The target is a BMC domain-containing protein from Actinomycetota.

Target sequence: MEKSIGVVEFRSIAVGINAVDRIVKASDVRIVDAKTICPGKYYIIFAGLVSAVKNSINVAEEESGPFIIDSVVIPNVYPQLFAGLNGTSEIRQPQSIGIIETLSAPSIIWAADAAVKATDIDIVEVRIARALGGKNICVINGVLSDVKESVRAGIVYPEEKGFLVDHQVIAAPHSDLYRAVM

Starting minibinder sequence: SLLSEEERREGERLLASDLPAFFDLFYELVAELPRRVEDRELRRRIREAFQIASEADVAYEEGGPTDPEVRAEVAAEARRAFRELLRISDEAS

All structures and binding outcomes here are computer predictions, not measurements.

## Mutant 1

The change p.Tyr27Phe is predicted to be neutral. In the binder's second helix, Tyr27 rests against target Met1, Lys3 and Pro79 and hydrogen-bonds to the Val77 backbone. Phenylalanine loses that bond and settles against Lys3 and Asn76, suggesting that the hydroxyl is dispensable. The starting design stays.

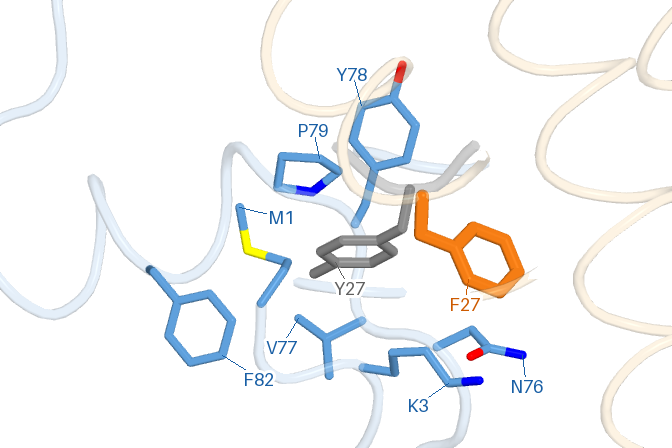
Binder p.Tyr27Phe near target Lys3, Asn76 and Pro79, with the old side chain gray, the new one orange and target residues blue. The close-ups each come from a single predicted structure, whose polar contacts are dashed; the description keeps to bonds found in a majority of the models.

## Mutant 2

Together, p.Tyr27His/p.Ile46Met/p.Ser54Ala/p.Glu61Arg are expected to reduce affinity sharply. Binder Ser54 gives up the hydroxyl that bonds to target Asn76, and Glu61, which bonds to target Ser51, reverses charge. The ring at 27 also becomes smaller and more polar, while Ile46 only grazes target Tyr78 to begin with. The mutant has no reliable placement, and no one change can be blamed.

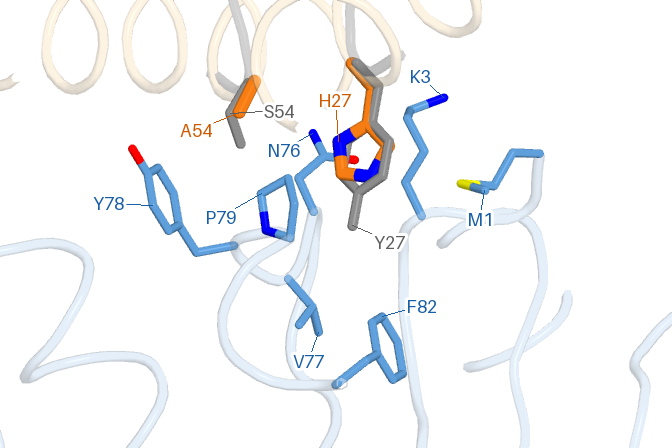
Binder p.Tyr27His/p.Ser54Ala overlaid on the earlier design's pose, near target Lys3, Asn76 and Pro79.

## Mutant 3

The pair p.Phe23Met/p.Tyr27Ala is predicted to impair binding. Binder Phe23 only brushes target Lys3, so the likelier cost is the ring at 27, whose surface alanine cannot replace. That remains an inference, as the model cannot place this mutant with confidence.

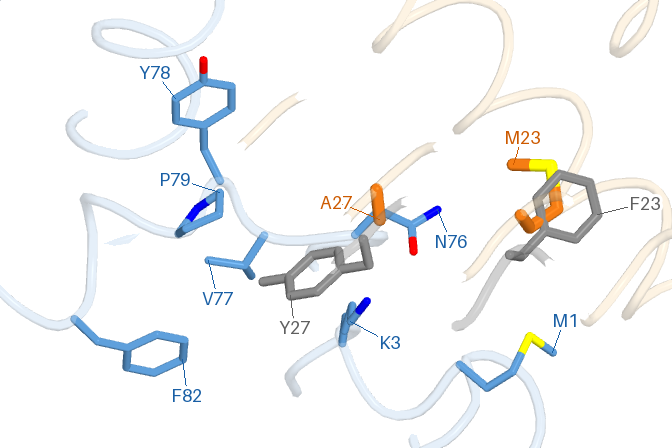
Binder p.Phe23Met/p.Tyr27Ala near target Met1, Lys3 and Pro79.

## Mutant 4

Binding is predicted to diminish with p.Tyr27Leu/p.Arg47Thr. Arg47, in the binder's third helix, lies along target Tyr78, Lys117 and Thr119 and forms a salt bridge with Asp120. Threonine has neither its reach nor its charge, and leucine removes the ring at 27. Either could explain why no dependable pose emerges.

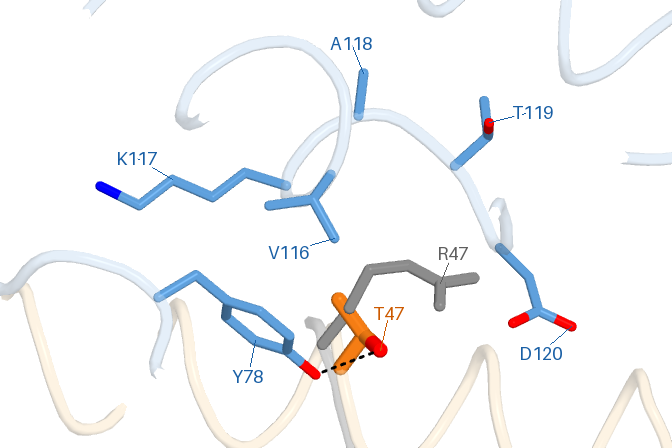
Binder p.Arg47Thr near target Tyr78, Lys117, Thr119 and Asp120.

## Mutant 5

The change p.Val30Leu is predicted to be harmless but no help. Binder Val30 sits against target Pro79, whereas the longer leucine only skims it. Extra bulk here seems to offer nothing, and the starting design remains the best so far.

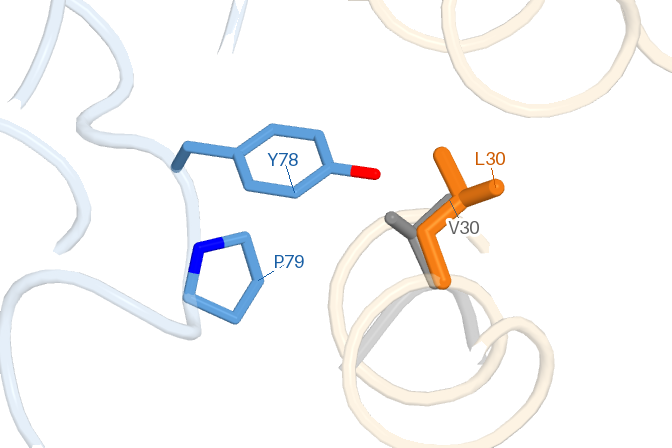
Binder p.Val30Leu beside target Tyr78 and Pro79.

## Mutant 6

The combination p.Glu38Gly/p.Phe50Tyr is predicted to be strongly deleterious, and its pose is uncertain. Binder Phe50 nestles against target Asn76 and Tyr78, where an added hydroxyl may find no room or partner. Glu38 has no lasting target contact, but glycine could loosen its binder loop, so the cause is unresolved.

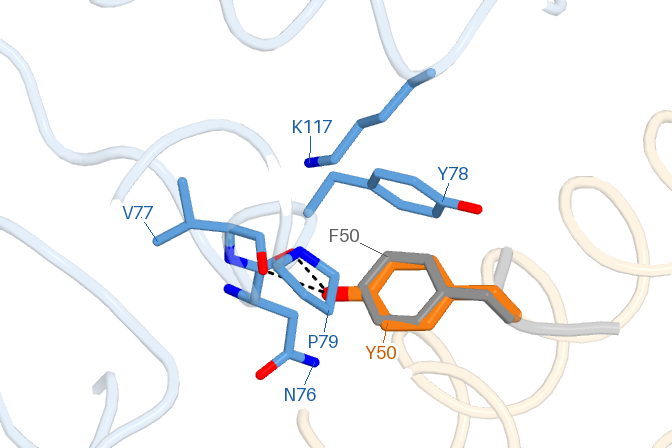
Binder p.Phe50Tyr near target Asn76 and Tyr78.

## Mutant 7

With p.Glu28Asp/p.Ser54Glu, affinity is expected to fall. Binder Glu28 hardly reaches target Met1, but Ser54 fits closely against Asn76 and hydrogen-bonds to it. A long, charged glutamate may crowd that spot, though there is no trustworthy pose to confirm it.

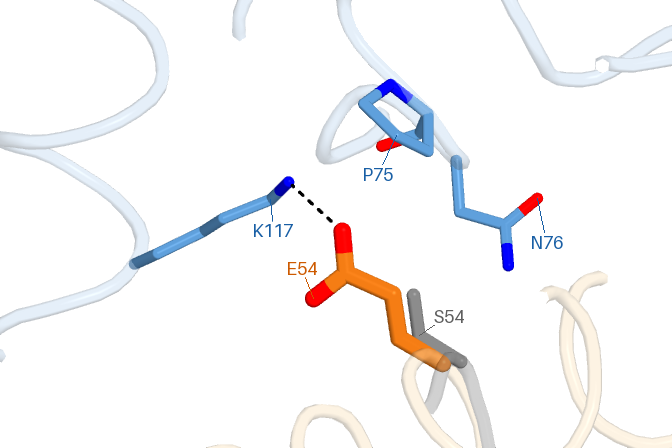
Binder p.Ser54Glu near target Pro75, Asn76 and Lys117.

## Mutant 8

The pair p.Pro34Leu/p.Gln51His is predicted to boost binding. Binder Pro34 only grazes target Tyr78, while leucine lays a hydrophobic side chain against both Tyr78 and Pro79. Binder Gln51 scarcely meets target Lys117, while histidine leans on it and hydrogen-bonds to its backbone. Binder Tyr27 also shifts toward target Asn76, leaving Met1, Val77 and Pro79.

Both changes turn marginal contacts into closer ones, so either may contribute. Both are carried forward in the best design so far.

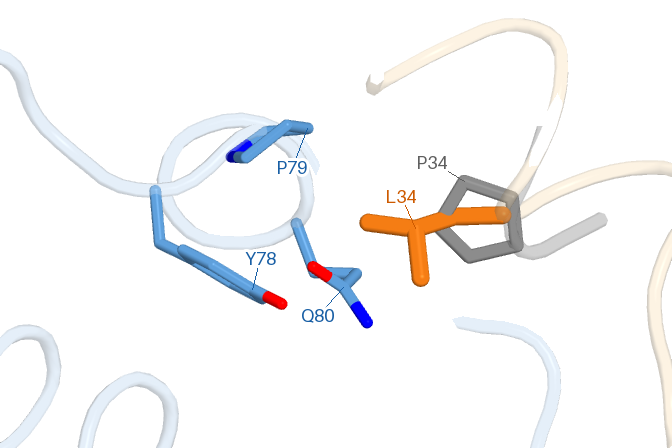
Binder p.Pro34Leu beside target Tyr78, Pro79 and Gln80.

## Mutant 9

On its own, p.Arg43Glu is predicted to be very harmful. Binder Arg43 forms a salt bridge with target Asp120, despite lying near the positive Arg92. Glutamate would put like charges together at Asp120, and no convincing pose remains. Pairing with Asp120 appears to matter more than relieving repulsion from Arg92.

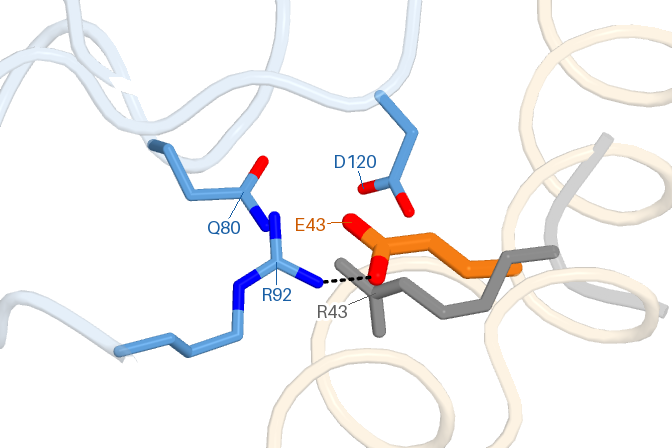
Binder p.Arg43Glu near target Arg92 and Asp120.

## Mutant 10

The changes p.Glu38Asp/p.Glu55Asp are expected to enhance affinity. Each shortens an acidic binder side chain, one in a loop and one in the third helix. Neither position holds a steady target contact before or after, so the contacts do not explain the gain. Both changes join the best design so far.

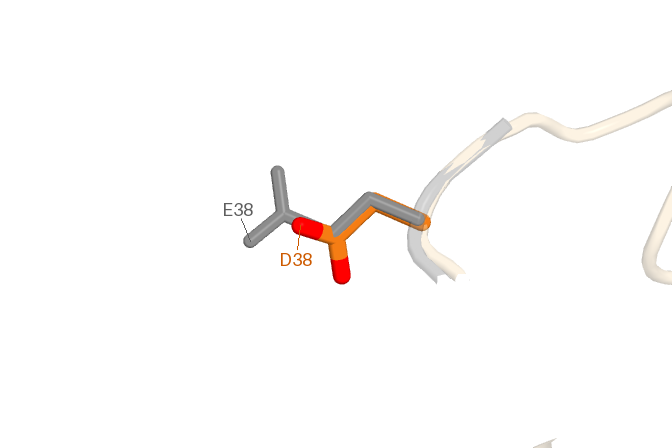
Binder p.Glu38Asp, with no target residue close enough to draw.

## Mutant 11

A large drop in binding is predicted for p.Arg47Phe/p.Glu62Asp, which has no credible pose. Binder Arg47 now stretches across target Tyr78, Lys117, Ala118 and Thr119, a path a rigid ring may be unable to follow. Shortening binder Glu62 could also strain its salt bridge with target Lys54.

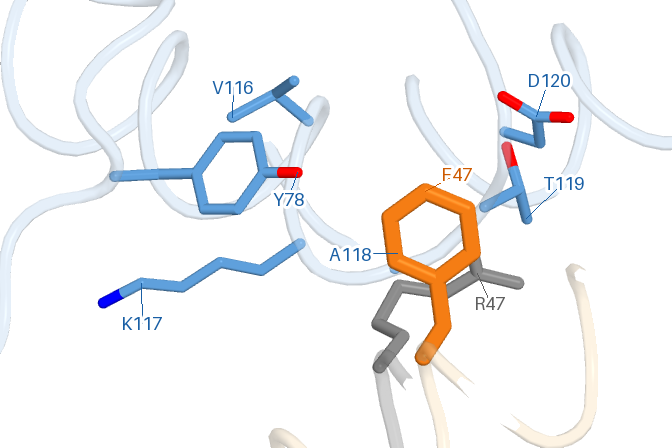
Binder p.Arg47Phe near target Tyr78 and the stretch from Val116 to Asp120.

## Mutant 12

The set p.Arg43Gly/p.Arg47Met/p.Asp57Arg/p.Glu62Arg is predicted to impair binding severely. It removes both binder arginines near target Asp120 and replaces the partner of target Lys54 with a like charge. It also reverses the charge of binder Asp57, now only lightly touching target Asn76. Poor charge matching is a plausible cause, but the pose is unreliable and the effects cannot be separated.

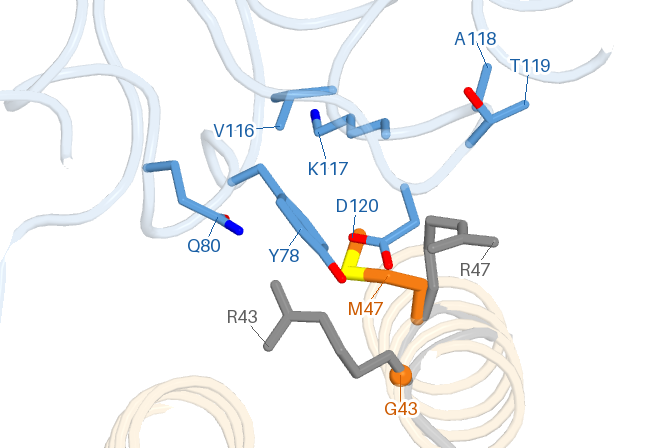
Binder p.Arg43Gly/p.Arg47Met overlaid on the earlier design's pose, near target Tyr78, Lys117 and Asp120.

## Mutant 13

The pair p.Asp57Gln/p.Val58Trp is predicted to be deleterious. Binder Gln57 gains hydrogen bonds to target Lys3 and Asn76, but Trp58 loses even valine's light contact with Pro75 and Asn76. Elsewhere, binder Tyr27 swings back toward target Val77 and Pro79, and binder Glu61 loses its bonds to target Ser51. These rearrangements may outweigh the new bonds.

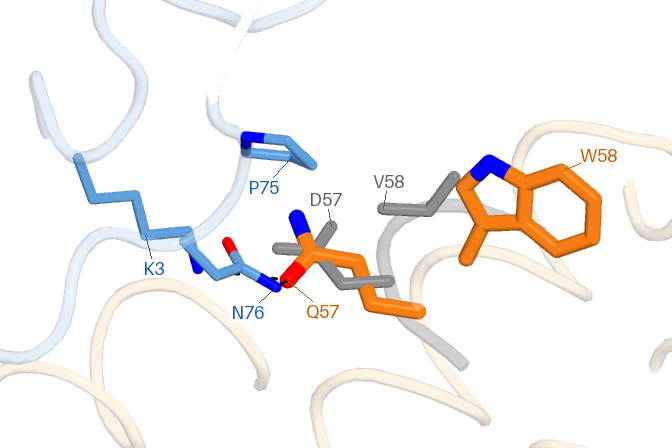
Binder p.Asp57Gln/p.Val58Trp near target Lys3, Pro75 and Asn76.

## Mutant 14

The single change p.Ser54Asn is expected to reduce affinity. Like serine, asparagine touches target Asn76 and hydrogen-bonds to it. However, binder Tyr27 moves from Asn76 to Val77 and Pro79, while binder Asp57 picks up a bond to Asn76. The larger side chain may disturb the fit around this target loop, though the contacts give no clear cause.

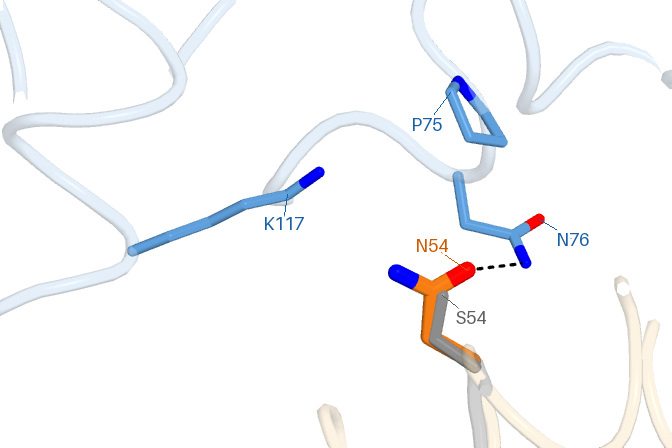
Binder p.Ser54Asn near target Pro75, Asn76 and Lys117.

## Mutant 15

Binding is predicted to diminish with p.Ala31Ser/p.Glu61Met. Binder Ser31 keeps alanine's contact with target Pro79, and Met61 keeps glutamate's contact with target Val50. What disappears is Glu61's hydrogen bonding to the side chain and backbone of target Ser51. That is the likelier cost, although a polar serine against proline may also contribute.

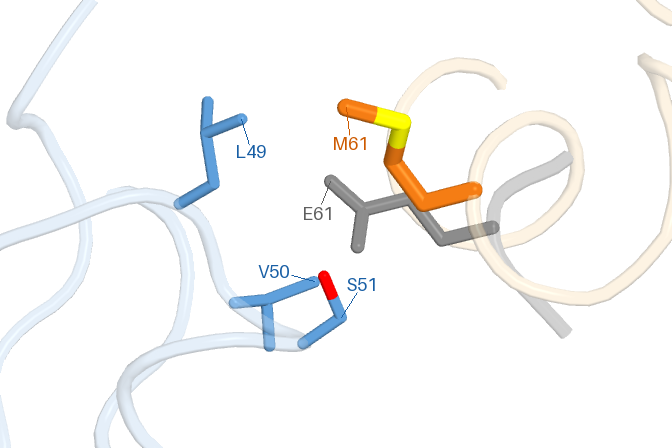
Binder p.Glu61Met near target Leu49, Val50 and Ser51.

## Mutant 16

Made in the best design so far, p.Tyr27Phe is predicted to improve binding. Binder Tyr27 here touches target Lys3 and Asn76 and hydrogen-bonds to Asn76. Phenylalanine keeps only the packing against Asn76, and binder Asp57 gains a hydrogen bond to that residue.

The hydroxyl again looks dispensable, and removing it may let Asp57 take over. Since the same change is predicted to be neutral in the starting design, its value seems to depend on the surrounding sequence. It is carried forward.

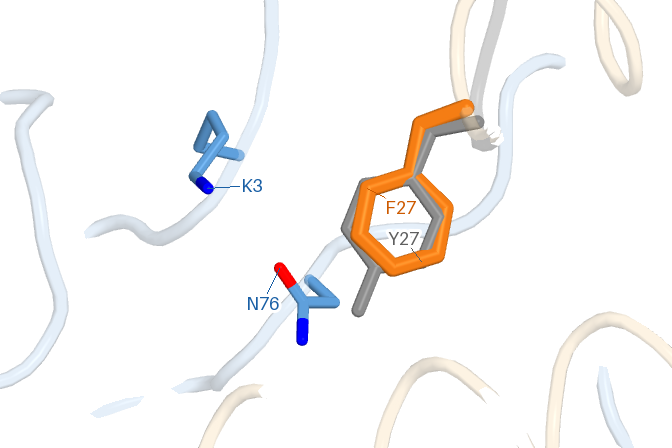
Binder p.Tyr27Phe beside target Lys3 and Asn76.

## Mutant 17

The combination p.Asp24Ala/p.Pro65Lys/p.Glu69Ala/p.Ile88Val is predicted to be beneficial. Binder Ala24 gives up aspartate's salt bridge with target Lys3, and Lys65, in a binder loop, just brushes target Ser51. Positions 69 and 88, in the fourth helix, have no steady target contact before or after. The contacts do not account for the gain, and all four changes are kept.

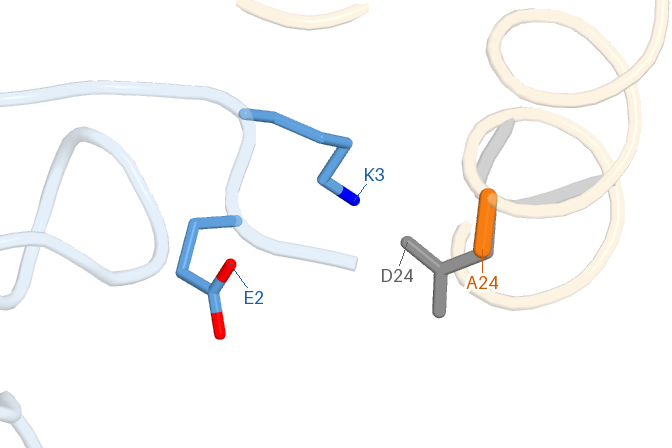
Binder p.Asp24Ala near target Glu2 and Lys3.

## The resulting design

Mutant 17 is the best design overall, with a confidently modelled interface and predicted binding far better than at the start. It carries p.Asp24Ala/p.Tyr27Phe/p.Pro34Leu/p.Glu38Asp/p.Gln51His/p.Glu55Asp/p.Pro65Lys/p.Glu69Ala/p.Ile88Val.

Final sequence: SLLSEEERREGERLLASDLPAFFALFFELVAELLRRVDDRELRRRIREAFHIASDADVAYEEGGKTDPAVRAEVAAEARRAFRELLRVSDEAS

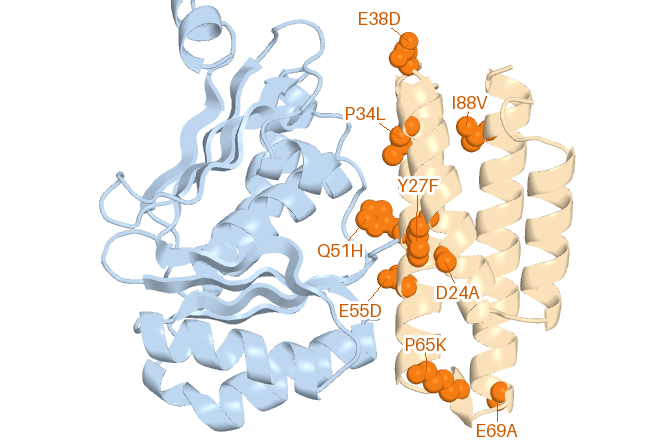
The final complex, with the target pale blue, the binder pale orange and side chains that differ from the start as orange spheres.

## What the target wants

The predictions favor a binder that covers the target loop from Pro75 to Pro79 with mostly nonpolar side chains: Phe27, Ala31, Leu34, Phe50 and Val58. Within that patch, target Asn76 takes hydrogen bonds from a small serine at binder position 54 and from Asp57. Alongside it, binder His51 bonds to the backbone of target Lys117, although its predicted benefit is seen only together with Leu34.

Around this core, the predictions favor binder Arg43 paired with target Asp120, and the long Arg47 lying across target Tyr78, Lys117 and Thr119. Binder Glu61 supplies a hydrogen bond to target Ser51. Binder Arg40 and Glu62 form salt bridges with target Asp146 and Lys54, though neither is tested alone. The salt bridge from binder Asp24 to target Lys3 appears expendable.

The clearest changes to avoid are glutamate at binder position 43 and asparagine at 54, each predicted to impair binding by itself. Combined changes also argue, less firmly, against replacing Arg47 or Glu61, losing the phenyl ring at 27, adding a hydroxyl at 50 or placing tryptophan at 58.